# A minibinder on the strand edge of an Oligoflexus nucleotidyltransferase

An arginine sits in the middle of this site, on a short strand flanked by helices and loops, offering both a positive charge and a long aliphatic stem to pack against. It belongs to our target, a nucleotidyltransferase family protein from Oligoflexus, or possibly one domain of it. All the structures and outcomes here are computational predictions, untested by experiment.

Target sequence: MISALLLAAGQGSRMNYQAKALLSLGHTTFVQHALQQLADAGMDEIILVTGAQRGAVWGAAVQQAADDSVQRPPLREAHNPNYQTGILSSIQTGLQAVHPQSEAVLITLVDLPFLKAEDYRAASDHWRCGDAYTLLRAWSEGQPAHPVIIPLAYFSQIMEQPPSDKGCSFLFKKYPERVRFHEVARGRIDIDTIEDYHAHITS

Starting binder, 75 residues: MSEEQKRLEKEFPEEVKKARELIKEYFPPEIKVSYIKFENYRGKLWVIIEPRGIKTLYPVSSLREELENDKELFQ

Backbone model:
Amino acid sequence: MISALLLAAGQGSRMNYQAKALLSLGHTTFVQHALQQLADAGMDEIILVTGAQRGAVWGAAVQQAADDSVQRPPLREAHNPNYQTGILSSIQTGLQAVHPQSEAVLITLVDLPFLKAEDYRAASDHWRCGDAYTLLRAWSEGQPAHPVIIPLAYFSQIMEQPPSDKGCSFLFKKYPERVRFHEVARGRIDIDTIEDYHAHITS
Amino acid sequence: MSEEQKRLEKEFPEEVKKARELIKEYFPPEIKVSYIKFENYRGKLWVIIEPRGIKTLYPVSSLREELENDKELFQ
């Protein structure tokens, strides 16, 4: 059982303080697109970590999940009121909602609209080639990328961390011999500014 | 209770009643499930509940099975 943590809590000051999860991607939103890709990848549950504009983000997620006639994984919301302290607080919030039978979490972000179901499935398959201590870190063009997969063995260490903007990178530094790199062609294309949105979405 | 929730209860009276009874039966009294919201998408009824502060979306048609699959999460 691999649980997806979809981090959707942030708002961009450079995006007029709108939740990135609600940005349009054709006829859907970023959150709806990410949910579809994670479901199609065969995730065993999806934990949507909300923060800014919680009601609207969850409402968009429910609309996507309920509109699909195909069998879907369970969809849960974990709300992080402290999302402004950094991305680690959102990861910690999501871990508290993970099903007890989960063996690992796949962590991804809502502002990565070019990641597809095949990317998430390939990362999951690659992680399963390792063992119960394998850390999987996506890699693109010589740089860290998403998704990452963190097995159960490290959850308590994540929960003990102070606030941080660096997510789980401390694990990759602490256990470099347990890190397996996974190439993802589109794992670094994120949307952080209005200029990014126009360059990649509306152009 | 919103006007939409009142409308859904009128449209799906037996399904809503059965879902509420099942939720009450499933959770022990010390786990109060006060958040219960129904949604209708294309004629299919869904329910959102928030036991222990975790919102989960369930299809009403298979609610018993879904709650059983999640029992360890809410213990």

The arginine is the target's Arg76. The binder's third strand pairs with its strand, making backbone hydrogen bonds to Leu75 and Glu77. On one side, the binder's sheet covers a target helix carrying Arg54, Trp58 and Val62, and the loop that follows at Ala66 and Asp67. On the other, the binder's third helix meets the target loop from His99 to Gln101. Each mutant is compared with the working design, the best binder up to that point.

## R42M

With R42M, the binder is predicted to hold the target far more loosely. Arg42, in a binder loop, forms a salt bridge with the target's Asp67. Methionine keeps much of the length but none of the charge, and the mutant finds no reliable docking position. This acidic loop seems to need a polar, positive partner.

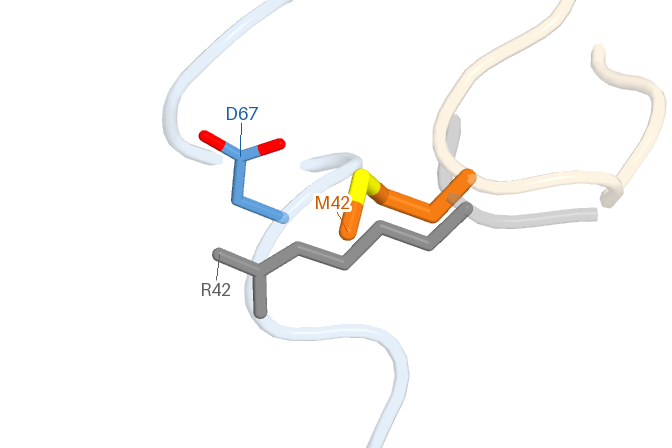
R42M beside the target's Asp67, with the old side chain gray, the new one orange and target residues blue. The close-ups each come from a single predicted structure, whose polar contacts are dashed; the text goes by what most predictions agree on, which may be fewer bonds.

## E50Q

E50Q is expected to weaken the complex greatly. Glu50, on the binder's second strand, pairs with the target's Arg54. Glutamine has nearly the same shape, yet no convincing complex forms, which points to the charge. The binder's Lys55 also lies near that arginine, so the glutamate may be easing their repulsion.

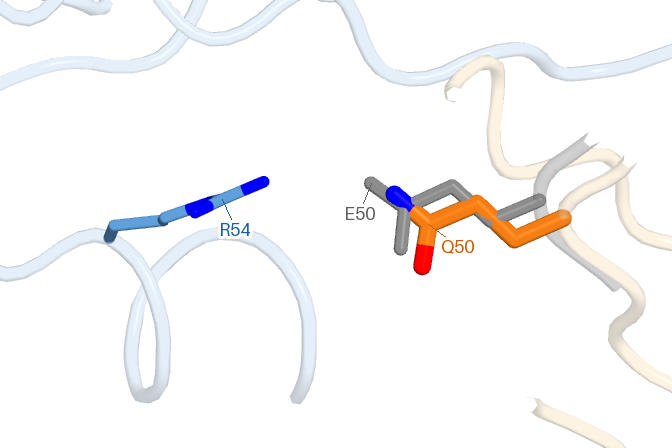
E50Q and the target's Arg54.

## E72D

E72D is probably indistinguishable from the working design in affinity. Glu72, on the binder's third helix, packs against the target's Pro100 and Gln101 and hydrogen bonds to the latter. The shorter aspartate only grazes Pro100, so those contacts appear to be worth little. Glutamate stays.

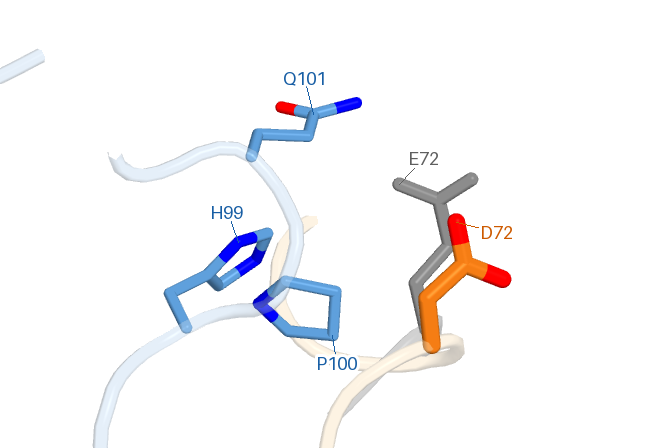
E72D beside the target's His99, Pro100 and Gln101.

## K55R

Given K55R, the mutant is expected to surpass the working design in binding. Lys55, on the binder's pairing strand, lies against the target's Trp58 and Glu77, and engages Glu77 through both a backbone hydrogen bond and a salt bridge. Arginine keeps all of this, including the proximity to the target's Arg54, while the binder's Glu72 stops packing on Gln101.

The contacts do not explain the gain, though a flat guanidinium may suit a spot between an indole and a carboxylate. K55R is carried forward.

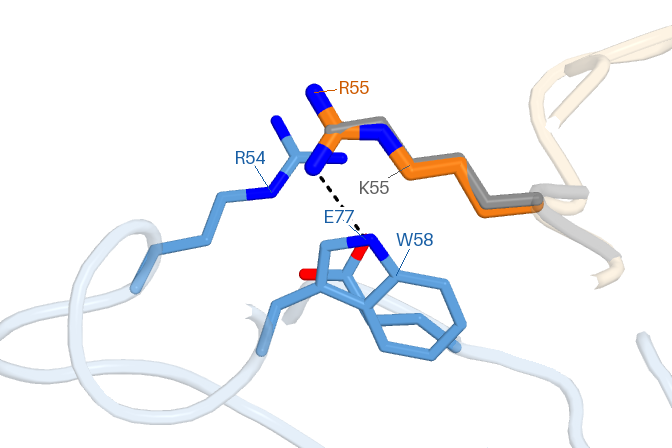
K55R among the target's Arg54, Trp58 and Glu77.

## D70E

For the binder carrying D70E, association is predicted to be strongly disfavored. Asp70, on the binder's third helix, makes a salt bridge to the target's Arg76. Glutamate preserves the charge, but the mutant has no dependable binding mode. I infer that the carboxylate must be placed precisely, with little room for an extra methylene.

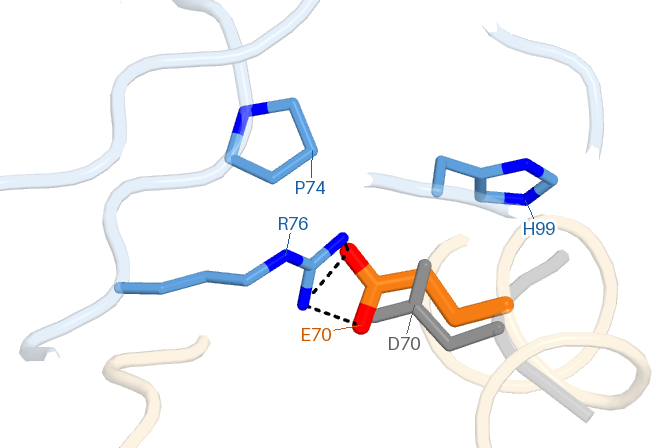
D70E with the target's Pro74, Arg76 and His99.

## I54V, R55H and L57A

Together, I54V, R55H and L57A greatly destabilize the modelled complex. All lie on the binder's pairing strand, where Ile54 packs on the target's Arg76 and Ala97, Arg55 bridges to Glu77, and Leu57 covers Val62. Two hydrophobic side chains shrink and a long cation becomes a short, mostly neutral ring. The mutant no longer docks convincingly, but the blame cannot be divided.

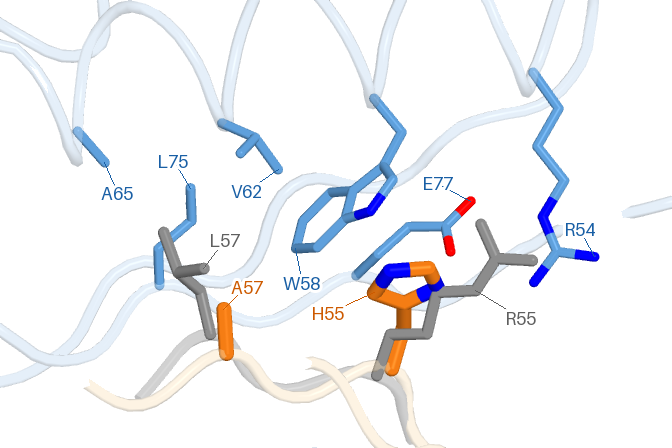
R55H and L57A, laid onto the earlier design's pose, near the target's Arg54, Trp58, Val62, Leu75 and Glu77.

## I54D

I54D is predicted to bind much more loosely. An acid near the target's Arg76 might look attractive, but the binder's Ile54 makes packing contacts with that residue and Ala97. Aspartate removes the hydrophobic surface, is costly to desolvate and is a poor strand former. Any of these could explain why no clear pose survives.

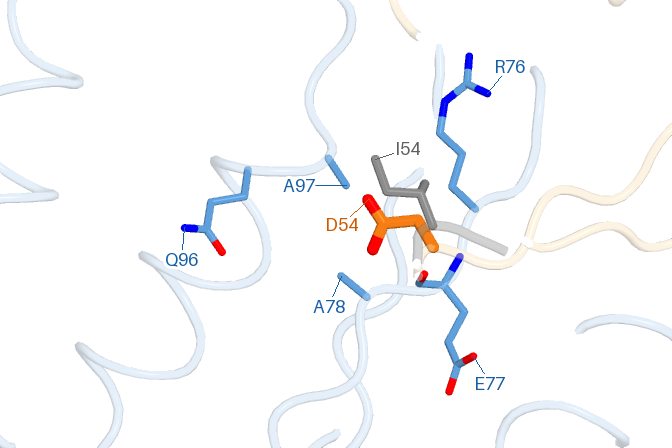
I54D, laid onto the earlier design's pose, near the target's Arg76, Glu77, Gln96 and Ala97.

## L73Y

L73Y is expected to weaken the complex substantially. Leu73, on the binder's third helix, nestles against the target's Arg76, His99 and Pro100. Tyrosine retains the first two and adds a hydrogen bond to the Ala97 backbone, but loses Pro100. The binder's Asn69 also loses its backbone hydrogen bond with His99. The larger ring probably unsettles the helix against this loop, at a cost the new bond does not repay.

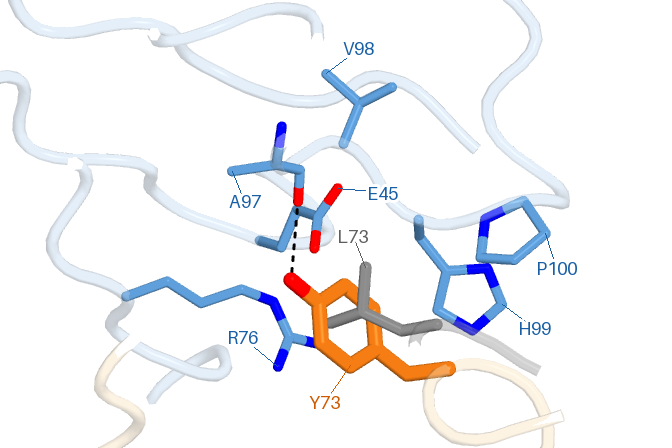
L73Y among the target's Arg76, Ala97, His99 and Pro100.

## E50A, Y58H and D70L

The mutant with E50A, Y58H and D70L is probably far looser than the working design, and its placement is uncertain. It removes the binder's salt bridges to the target's Arg54 and Arg76, and replaces the binder's Tyr58, which only brushes Arg76. Both acids have already proved sensitive alone, so their loss is a sufficient explanation and we learn little about the histidine.

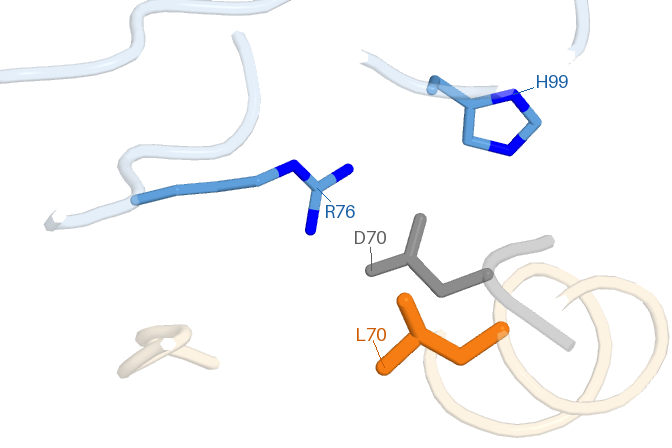
D70L, laid onto the earlier design's pose, beside the target's Arg76 and His99.

## Y41V

Given Y41V, the mutant is expected to outdo the working design. Tyr41, on the binder's first strand, rests on the target's Val62, Gln63 and Ala66. Valine keeps only Ala66, but its neighbours gain: the binder's Trp46 now packs on the target's Asp67, and its Leu57 on Ala65 and Ala66. A small, strand-favoring side chain seems to let the sheet settle closer to the end of the target helix. Y41V joins the working design.

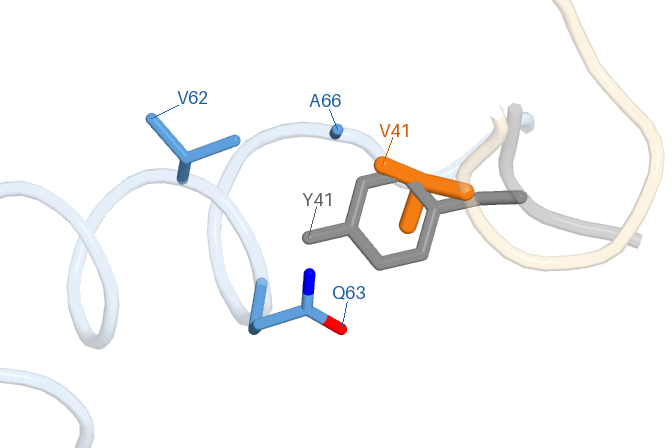
Y41V against the target's Val62, Gln63 and Ala66.

## V41L, R42E and E72T

For the binder carrying V41L, R42E and E72T, predicted association is heavily disfavored. In the working design, Val41 touches the target's Ala66, Arg42 hydrogen bonds to the backbone of Gln63 and Ala66, and Glu72 bonds to Gln101. The mutant yields no trustworthy pose. I suspect R42E, since glutamate cannot donate to backbone carbonyls and brings negative charge toward the target's Asp67, but it is not isolated here.

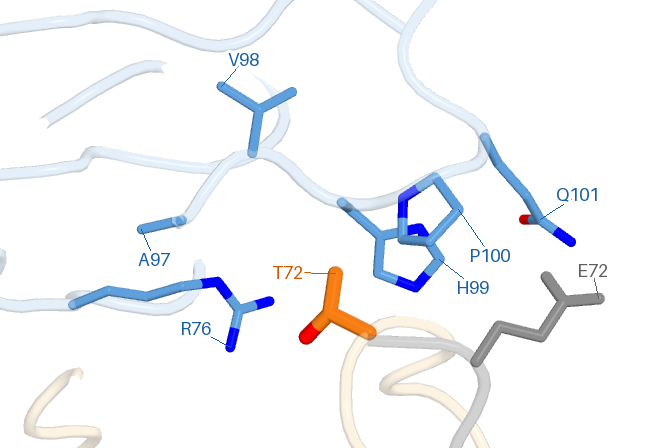
E72T, laid onto the earlier design's pose, near the target's Arg76, His99, Pro100 and Gln101.

## E39N, K44R and E72T

E39N, K44R and E72T sharply destabilize the computed complex. Asn39, on the binder's first strand, loses a marginal contact with the target's Val62. Arg44, on the second, only skims the target's Asp68, where lysine packed. Thr72 gives up the bond to Gln101 and just reaches Pro100.

The binder's Phe38 now meets the target's Val62 and Ala66, while its Val41, Trp46 and Leu57 lose packing on Ala66, Asp67 and Trp58 respectively. The sheet appears to have shifted, though no single mutation can be held responsible.

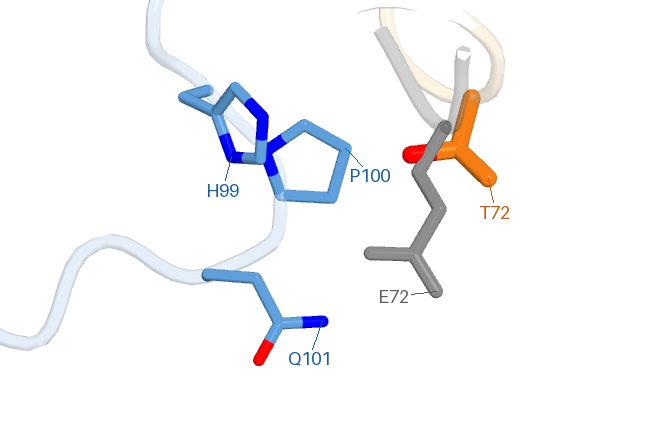
E72T beside the target's His99, Pro100 and Gln101.

## N40E, P51A and P59R

With N40E, P51A and P59R, the binder is predicted to grip the target more tightly. These positions, one on each binder strand, start without steady target contacts, and Glu40 and Ala51 still have none. Arg59, however, packs on the target's Asp68 and forms a salt bridge with it.

The binder's Val41 gains packing on the target's Gln63, and its Arg42 on Asp67. Its Lys44 stops packing on Asp68, and its Arg55 and Leu57 leave Trp58. The new ion pair is a plausible source of the gain, but removing two strand prolines may also help. All three mutations are kept.

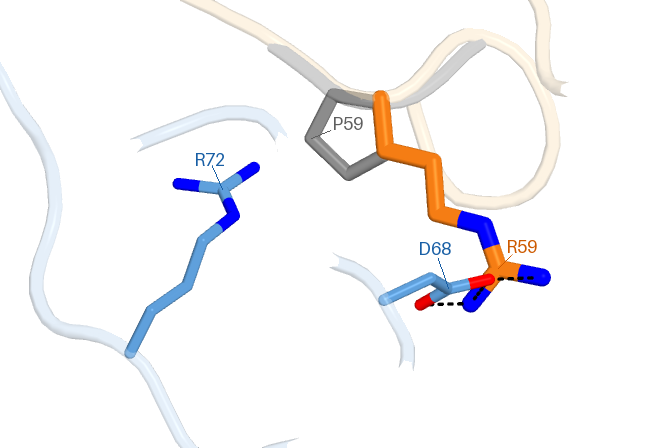
P59R with the target's Asp68 and Arg72.

## R55A, Y58D and E66D

R55A, Y58D and E66D are expected to weaken the complex severely. Alanine at binder position 55 cannot form the salt bridge to the target's Glu77. The binder's Tyr58 has only a glancing contact with Arg76, and its Glu66, on the third helix, has no steady one. No clear docking emerges. The lost arginine is the obvious suspect, although the other two could disturb the binder's fold.

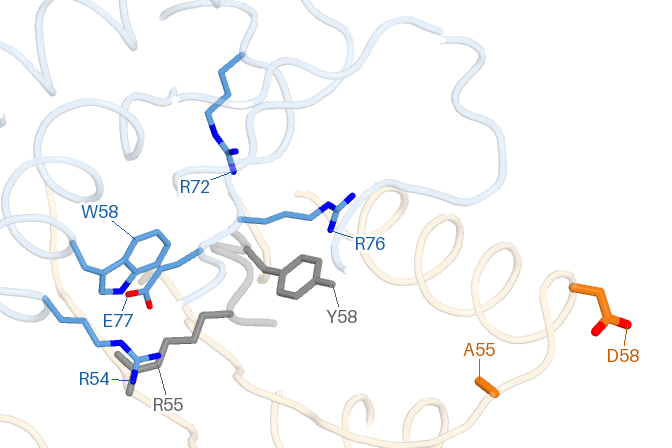
R55A and Y58D, laid onto the earlier design's pose, near the target's Arg54, Trp58, Arg76 and Glu77.

## E39Q, G53S and Y58N

The mutant with E39Q, G53S and Y58N is probably much looser than the working design, with no well-defined pose. The binder's Glu39, Gly53 and Tyr58 only skim the target's Val62, Glu77 and Arg76 respectively, so contacts explain little. The loop glycine may adopt a conformation that serine resists, or the tyrosine may support the binder's own structure.

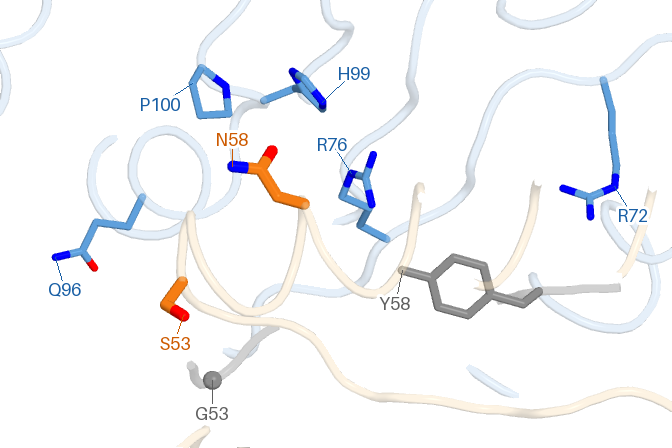
Y58N and G53S, laid onto the earlier design's pose, near the target's Arg72, Arg76, His99 and Pro100.

## The resulting design

The best design carries N40E, Y41V, P51A, K55R and P59R. It is predicted to bind far better than the starting binder, with a confidently modelled interface.

Final sequence: MSEEQKRLEKEFPEEVKKARELIKEYFPPEIKVSYIKFEEVRGKLWVIIEARGIRTLYRVSSLREELENDKELFQ

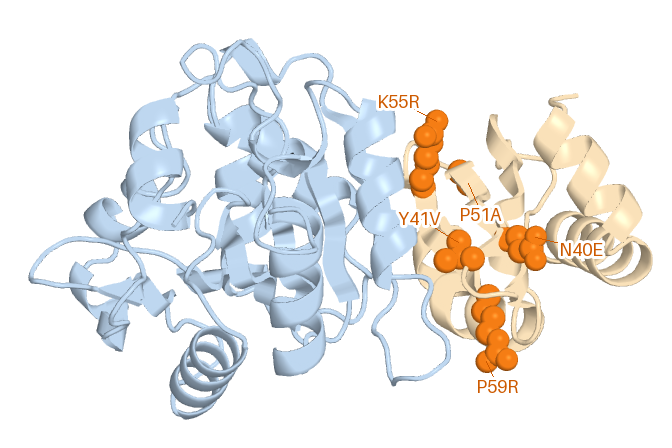
The final complex, with the target pale blue, the binder pale orange and side chains that differ from the start as orange spheres.

## What this target wants

The predictions favor a binder strand paired with the target's Leu75 and Glu77. Along it, they favor hydrophobic Ile54 and Leu57, Thr56 to hydrogen bond with the target's Arg76, and arginine at position 55 to meet Glu77. The target's Arg76 is further enclosed by the binder's Asp70 and Leu73, where glutamate and tyrosine respectively fare badly.

Over the target helix, the binder does best with a compact valine at position 41, alongside the packing of Trp46 and Ile48. The target's acidic Asp67 and Asp68 loop suits the binder's Arg42, Lys44 and Arg59, although only Arg42 is varied alone. Binder Glu50 appears to need its charge, which pairs with the target's Arg54 in the starting complex, whereas position 72 accepts either acid.

The models argue against neutralizing binder positions 42 or 50, putting an acid at 54, or adding bulk at 70 or 73. Replacing the binder's Tyr58 also calls for caution, since every mutant lacking it is predicted to bind poorly, albeit always alongside other mutations.